The target is a HEAT repeat domain-containing protein from Actinomycetes.

Target sequence: MKPEDQRVILDLVAYPGSAPRGTPEEVLRHFGADDGRALGLELLRGAVAERDGDQVEMALIVTDRFGLSPASLEPLITLCSADWHHAHEGIVSALGALHSPAAVPALQYLADWVPEYLDYDDSRAMGVKAVWALRRTPGPEAEEALRGLLASGSGIVREAAAKGLRSRGVSESEGM

Starting antibody Fv, numbered sequentially along each chain: VH: EVQLQQSGPELVKPGASVKVSCKASGYTLTYGGLYWVKQNHGESLEWIAYIRIRYVEPFYNQKFQGKATVTLDKSSSTAFMHLNSLTSEDSAVYYCARGRHAIHFWGQGTLVTVSA VL: QAVVTQESALTTSPGETVTLTCRSSTGDDEDEIDYNWVQEKPDHLFSGLIGVFDGRFPGVPARFSGSLTGDKAVLTITGAQTEDEAIYFCALDTDNGEVFGGGTKLTVL

The two are predicted to dock like this:
């Protein structure tokens, strides 16, 4: 991805203490796009095709601002286990936002995997985020994934999985 | 084992500048972020800046834009914060701290005293 | 910008269970829960206790636990000890940086 393309996308991000330097309309104009969801999907697919890790990050900024196309599930699943980018935590958030049972295997994998660049994080933030995404994903597949994570080698992941199962039980019984 | 060692206390006159260093040991500054935090006399904490280690990309609290400049030397595993145009309001303890979403390891603090 | 609110002071006794609370003015979205807890012991000795989504950092005593209840983050100390006398800050990781609460001074008598 060209530096000018990255800069236009990065201008959507509010830096601490500052308003964003750009607008969604400027991004759409720059790329000649009518639909920000379609743009985000194209950027994700292009990042996969080129193995462009920085473009994965840029695509996730665009999808966060404009929304996810359901078709984004396929490239997000491909990216979840790829080792050539540093955007796995953002992929967890995107997969969770789809609320799709089809994302469950990817979320379960990300819950129990520590890529090298995240090994410094003793809080296991990505793994815990993946467990919370599973908690909010409908269907029995997510519950089975959470039960499987009770056997995780990580105490933090095991504790998060247990909390997720309790919350789904409490939520289901509420209002009966 | 993981430690952040900060430079010693500074006693300076109004209008001067100081440079606070923060050296990491027990690991290499490769990924994650480094925070700079001010502790005021009333014991309140204010976030000053965050630097993404991979890109050496600083982000500043708007209140401290123009006051603070943060830099990182990956080869020495040392981060720096430069404070300019000091006034008595800048007298505080300053910390570096390591994390990405949560702050885990803190430096011991650097006392900066601006004395008229 | 977000405002993070904590109790200013609490008193407990050794062996008691004490809870500290933390609320943000801007929200409690469970998908983006970014509270973390930091301990300041005497002589400005800061250390992280609880990371995002209530993950306890390695080496932190098991008596410290984090949780989320409705619109607030809670730090629980089960069986408080005299060395737990400290100031406890809640911090919220936002897109606009870290926002600290005012800190809770815990006295253990």
């Amino acid at each position: 991805m060209k530096p000018e393309d990255q800069r236009v996308i990065l201008d959507l991000v509010a830096y601490p203490g500052s308003a964003p330097r750009g607008t969604p309309e400027e991004v759409l104009r720059h790329f000649g796009a009518d639909d920000g969801r379609a743009l985000g999907l194209e950027l994700l697919r292009g990042a996969v095709a080129e193995r462009d890790g920085d473009q994965v990050e840029m695509a996730l900024i665009v999808t966060d601002r404009f929304g996810l196309s359901p078709a984004s599930l396929e490239p997000l699943i491909t990216l979840c286990s790829a080792d050539w980018h540093h955007a796995h935590e953002g992929i967890v958030s995107a997969l969770g936002a789809l609320h799709s049972p089809a994302a469950v295997p990817a979320l379960q994998y990300l819950a129990d995997w520590v890529p090298e660049y995240l090994d410094y994080d003793d809080s296991r933030a990505m793994g815990v985020k993946a467990v919370w995404a599973l908690r909010r994903t409908p269907g029995p597949e997510a519950e089975e994934a959470l039960r499987g994570l009770l056997a995780s080698g990580s105490g933090i992941v095991r504790e998060a999985a247990a909390k997720g199962l309790r919350s789904r039980g409490v939520s289901e019984s509420e209002g009966m | 084992e993981v430690q952040l060692q900060q430079s010693g206390p500074e006693l300076v006159k109004p209008g001067a500048s100081v440079k606070v260093s923060c050296k990491a040991s027990g690991y290499t500054l490769t990924y994650g972020g480094l925070y700079w935090v001010k502790q005021n006399h009333g014991e309140s904490l204010e976030w000053i800046a965050y630097i993404r280690i991979r890109y050496v990309e600083p982000f500043y609290n708007q209140k401290f834009q123009g006051k603070a400049t943060v830099t990182l030397d990956k080869s020495s595993s040392t981060a720096f914060m430069h404070l300019n145009s000091l006034t008595s309001e800048d007298s505080a303890v300053y910390y570096c701290a390591r994390g990405r979403h949560a702050i885990h390891f803190w430096g011991q603090g650097t006392l900066v005293t601006v004395s008229a | 910008q977000a405002v993070v609110t904590q109790e200013s002071a609490l008193t407990t006794s050794p062996g008691e269970t004490v809870t500290l609370t933390c609320r943000s003015s801007t929200g409690d979205d469970e998908d983006e829960i970014d509270y973390n807890w930091v301990q300041e012991k005497p002589d400005h000795l800061f250390s992280g206790l609880i990371g995002v989504f209530d993950g306890r950092f390695p080496g932190v005593p098991a008596r410290f636990s984090g949780s989320l209840t409705g619109d607030k983050a809670v730090l629980t100390i089960t069986g408080a000890q005299t060395e737990d006398e400290a100031i406890y800050f809640c911090a919220l990781d936002t897109d606009n940086g870290e926002v600290f609460g005012g800190g809770t001074k815990l006295t253990v008598l």

All structures and outcomes here are computed predictions, untested by experiment.

Problem: What happens with heavy-chain Tyr31 to Arg in CDR-H1 and light-chain Phe53 to Tyr in CDR-L2?

Solution: The mutant ranks level with the start, which remains the running best. Arg31 keeps the tyrosine's contacts with target Tyr117 and Tyr120 but loses His86. Tyr53 lies against target Val128, Lys129 and Trp132, just as phenylalanine does.

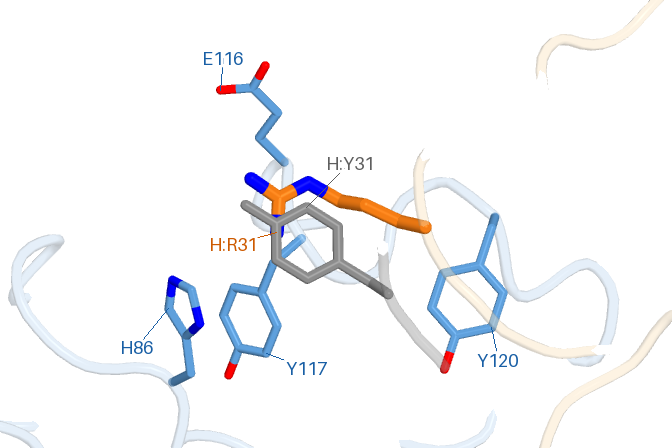
Heavy-chain Tyr31 to Arg near target His86, Tyr117 and Tyr120, with the old side chain gray, the new one orange and target residues blue. Only one of the repeated predictions is pictured each time, with dashes for its possible hydrogen bonds; the text counts only contacts that most of the models share.

Problem: What about heavy-chain Tyr31 to Gly with light-chain Phe53 to Tyr?

Solution: The ranking holds steady, and neither substitution is kept. Gly31 only grazes target Tyr120, while Tyr53 preserves the old contacts. The heavy-chain ring seems to contribute less than its position suggests.

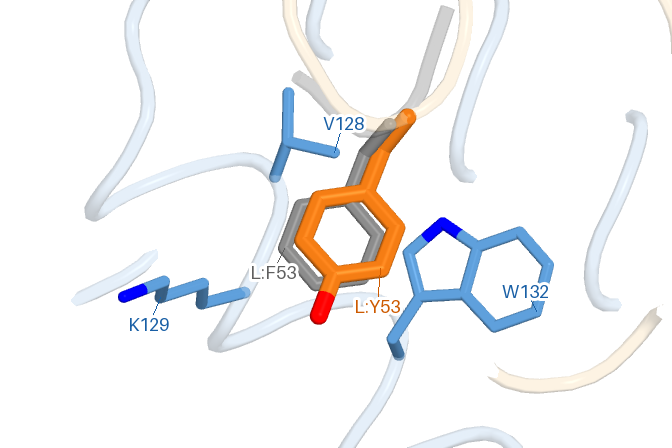
Light-chain Phe53 to Tyr beside target Val128, Lys129 and Trp132.

Problem: How does heavy-chain Arg100 to Leu in CDR-H3 fare with light-chain Asp54 to Asn in CDR-L2?

Solution: It ranks worse and is dropped. Originally, Arg100 rests against target Leu118 and Tyr120, and light-chain Asp54 brushes target Lys163. Losing either charge could matter, but the mutant's pose is too uncertain to tell.

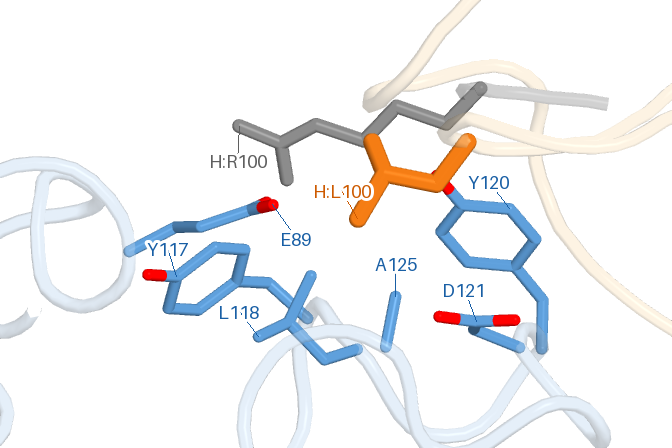
Heavy-chain Arg100 to Leu near target Glu89, Leu118 and Tyr120.

Problem: What follows from heavy-chain Arg98 to Ile and His101 to Pro, both in CDR-H3?

Solution: This mutant comes out behind in the prediction, with no reliable pose, and is discarded. In the running best, Arg98 meets target Tyr120 and His101 hydrogen-bonds to target Glu89. Proline cannot donate that bond and may distort the loop, though either substitution could be responsible.

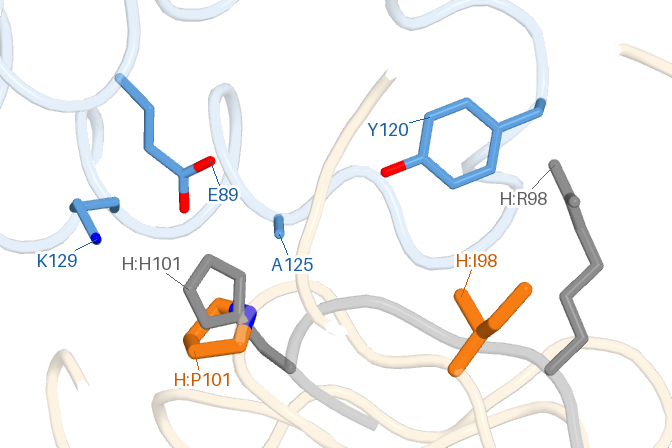
Heavy-chain Arg98 to Ile and His101 to Pro near target Glu89 and Tyr120.

Problem: What does light-chain Gly97 to Lys do in CDR-L3?

Solution: Predicted binding is essentially unchanged, so glycine stays. Lysine turns a glancing touch on target Pro16 into fuller contact, apparently without benefit.

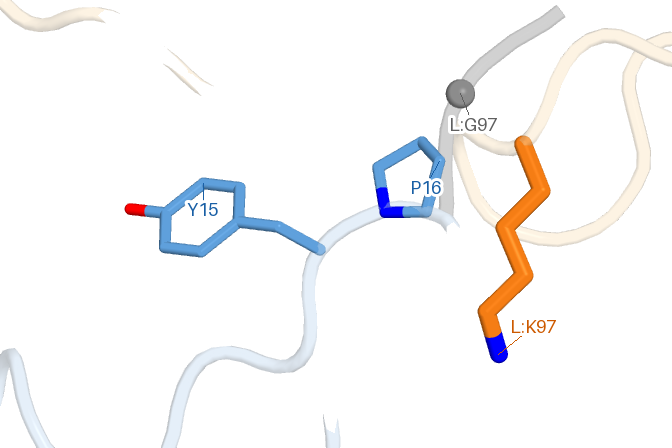
Light-chain Gly97 to Lys beside target Tyr15 and Pro16.

Problem: How does heavy-chain Tyr55 to Asn in CDR-H2 compare?

Solution: The modelled interface improves, making this the running best. The tyrosine only skims target Glu57, and asparagine makes no lasting contact. Elsewhere, heavy-chain Arg98 gains a salt bridge to target Asp122, so the benefit may be indirect.

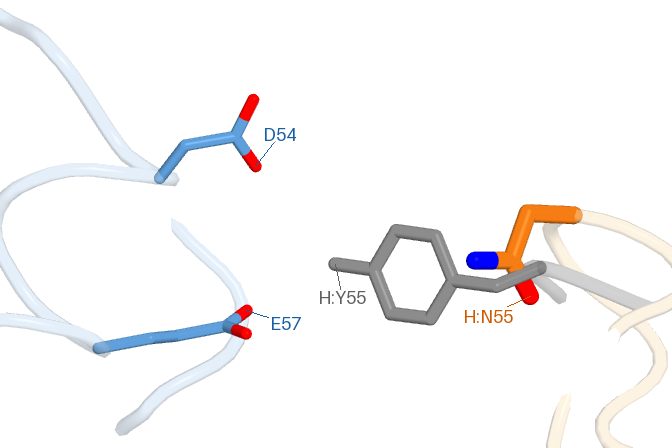
Heavy-chain Tyr55 to Asn near target Asp54 and Glu57.

Problem: On this background, what comes of heavy-chain Tyr31 to Arg with light-chain Phe53 to Tyr?

Solution: The pair now ranks worse and is left behind. Arg31 hydrogen-bonds to the backbone of target Glu116 but gives up His86, while Tyr53 keeps the same neighbours. Heavy-chain Arg98 loses its salt bridge to target Asp122, which may explain why a previously neutral pair now carries a cost.

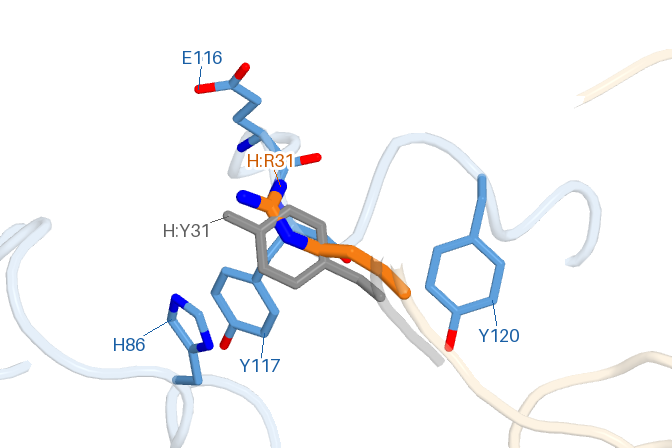
Heavy-chain Tyr31 to Arg among target His86, Glu116, Tyr117 and Tyr120.

Problem: What if light-chain Phe53 to Tyr accompanies light-chain Gly55 to Ile, also in CDR-L2?

Solution: The mutant is predicted to bind more tightly, and both substitutions join the running best. Glycine makes no steady contact, whereas Ile55 reaches target Val128, Glu159 and Ala160. Tyr53 retains its predecessor's contacts, and light-chain Asp54 trades a salt bridge to target Lys163 for a backbone hydrogen bond. Added nonpolar contact from isoleucine is a plausible cause, though it is not tested alone.

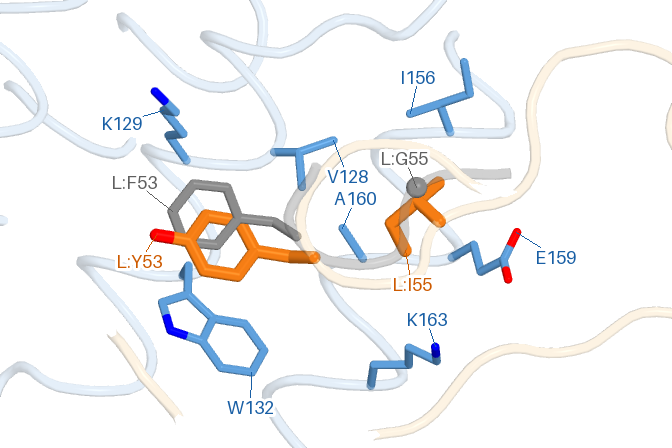
Light-chain Phe53 to Tyr and Gly55 to Ile near target Val128, Trp132, Glu159 and Ala160.

Problem: Where does heavy-chain Asn55 to Trp lead, together with light-chain Asn96 to Glu in CDR-L3?

Solution: The modelled interface deteriorates sharply, and both are set aside. Trp55 reaches target Leu10. Position 96, formerly brushing target Tyr15 and Pro16, forms a backbone hydrogen bond with Gly17. Light-chain Gly66 loses its bond to target Lys163, but these contacts hardly explain so large a drop.

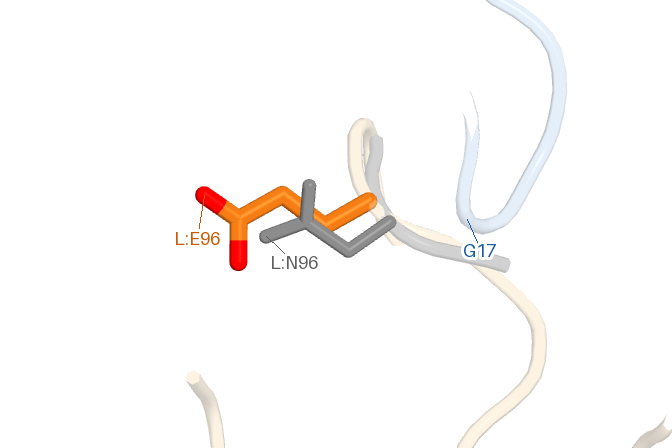
Light-chain Asn96 to Glu beside target Gly17, with the old binder laid onto the new pose.

Problem: And heavy-chain Asn55 to Trp alone?

Solution: Predicted binding is weaker, so asparagine remains. The large ring only grazes target Glu57 and Met58. Despite gains elsewhere, heavy-chain Arg100 loses target Leu118 and light-chain Val52 loses target Ala125. The smaller drop suggests that light-chain Glu96 adds to the previous mutant's penalty.

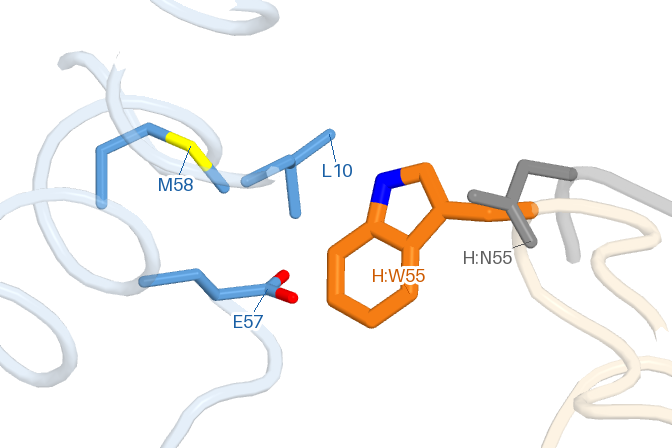
Heavy-chain Asn55 to Trp near target Leu10, Glu57 and Met58, with the old binder laid onto the new pose.

Problem: What is the effect of light-chain Glu32 to Asp in CDR-L1?

Solution: The ranking hardly moves, and glutamate is retained. The shorter side chain loses a salt bridge to target Arg136, which therefore looks dispensable.

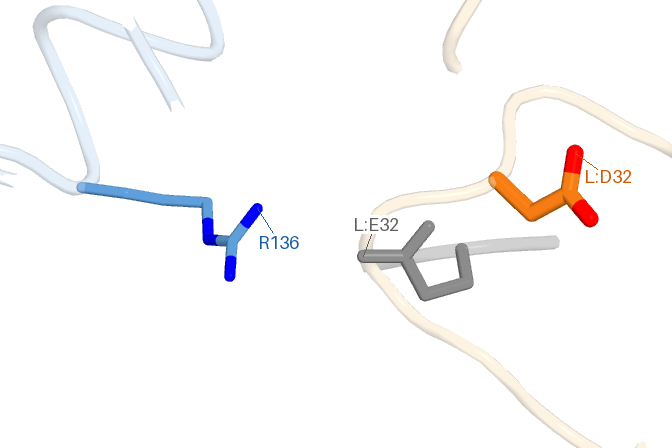
Light-chain Glu32 to Asp near target Arg136.

Problem: How does heavy-chain Asn55 to Trp fare with heavy-chain Glu57 to Leu, also in CDR-H2?

Solution: This mutant comes out far ahead in the prediction and becomes the running best. Neither old residue holds a steady contact. In a shifted pose, Trp55 settles against target Leu10, Asp54, Glu57 and Met58, hydrogen-bonding to that glutamate, while Leu57 covers target Leu10 and Val13. Heavy-chain Tyr35 also gains a hydrogen bond to target Tyr15.

Since tryptophan alone ranks worse, leucine makes the difference in its company. Replacing an acid near a greasy patch and acidic target residues probably lets the loop sit closer. Leucine alone is untested.

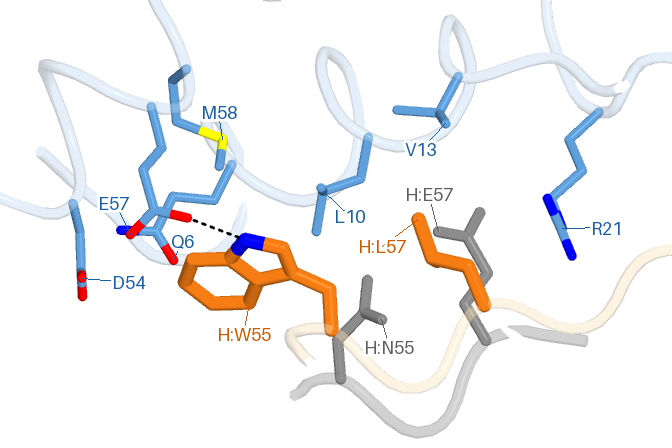
Heavy-chain Asn55 to Trp and Glu57 to Leu near target Leu10, Val13, Asp54, Glu57 and Met58, with the old binder laid onto the new pose.

Problem: What about heavy-chain Arg54 to Lys and Pro58 to Ile in the same loop?

Solution: The mutant ties with the running best and is not adopted. Lysine preserves arginine's salt bridges to target Asp54 and Glu57, so either positive side chain seems to serve. Position 58 bonds to target Arg21 through its backbone, which isoleucine does too.

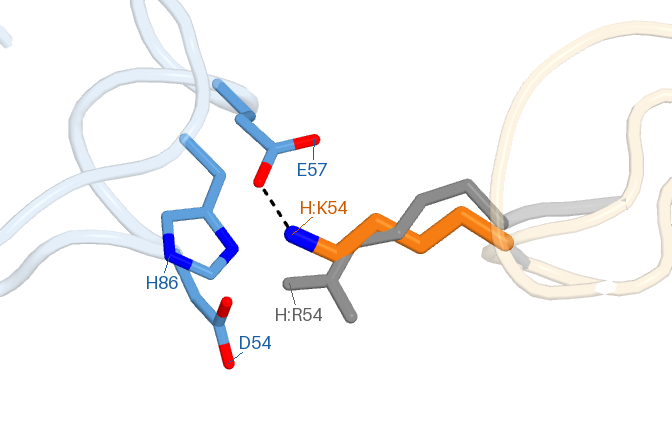
Heavy-chain Arg54 to Lys near target Asp54, Glu57 and His86.

Problem: What results from heavy-chain Tyr31 to Gly with light-chain Phe57 to Ala in CDR-L2?

Solution: Predicted binding is about the same, and the running best stands. Gly31 gives up a hydrogen bond to target His86 and contact with Tyr117, only skimming Tyr120. Ala57 loses target Ser123. Neither ring appears essential.

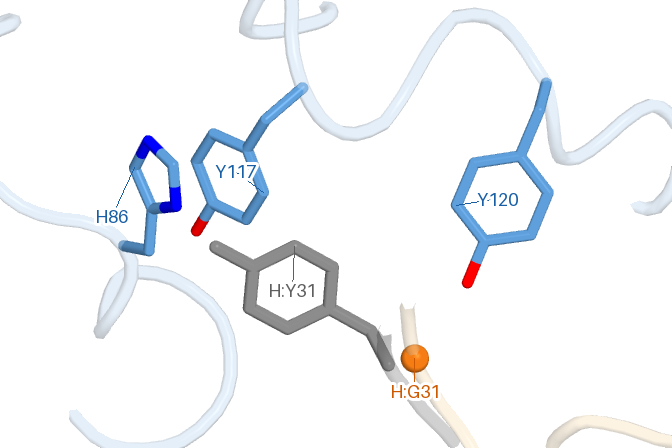
Heavy-chain Tyr31 to Gly near target His86, Tyr117 and Tyr120.

The best design carries heavy-chain Trp55 and Leu57 with light-chain Tyr53 and Ile55. It ranks far better than the start and has a confidently predicted interface.

Final sequence: VH: EVQLQQSGPELVKPGASVKVSCKASGYTLTYGGLYWVKQNHGESLEWIAYIRIRWVLPFYNQKFQGKATVTLDKSSSTAFMHLNSLTSEDSAVYYCARGRHAIHFWGQGTLVTVSA VL: QAVVTQESALTTSPGETVTLTCRSSTGDDEDEIDYNWVQEKPDHLFSGLIGVYDIRFPGVPARFSGSLTGDKAVLTITGAQTEDEAIYFCALDTDNGEVFGGGTKLTVL

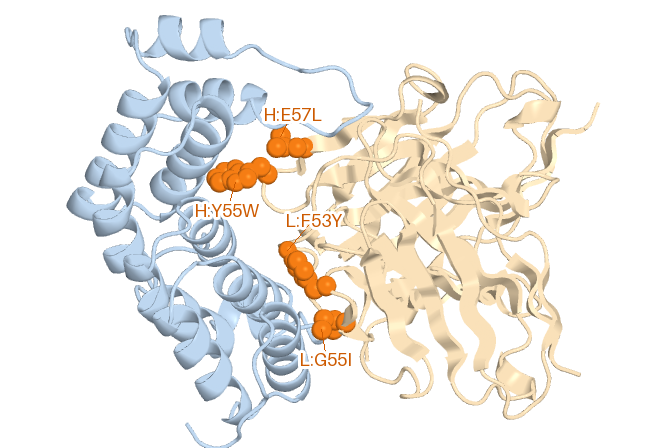
The final complex, with the target pale blue, the binder pale orange and side chains that differ from the start as orange spheres.

Against this target, the predictions favor heavy-chain Trp55 paired with nonpolar Leu57 over target Leu10, Val13 and Met58, and a positive residue at heavy-chain 54 facing target Asp54 and Glu57. Heavy-chain Tyr35, Trp47, Tyr50 and Phe59 surround target Tyr15. On the light chain, they favor an aromatic ring at 53 against target Val128, Lys129 and Trp132, with nonpolar Ile55 alongside.

Heavy-chain Arg98, Arg100 and His101, which engage target Tyr120 and Glu89, look worth preserving, although they are only replaced in double mutants. Light-chain 32, 57 and 97 appear tolerant, as does glycine at heavy-chain 31. The predictions argue against heavy-chain Trp55 while heavy-chain Glu57 remains, and more tentatively against light-chain Glu96 and heavy-chain Arg31.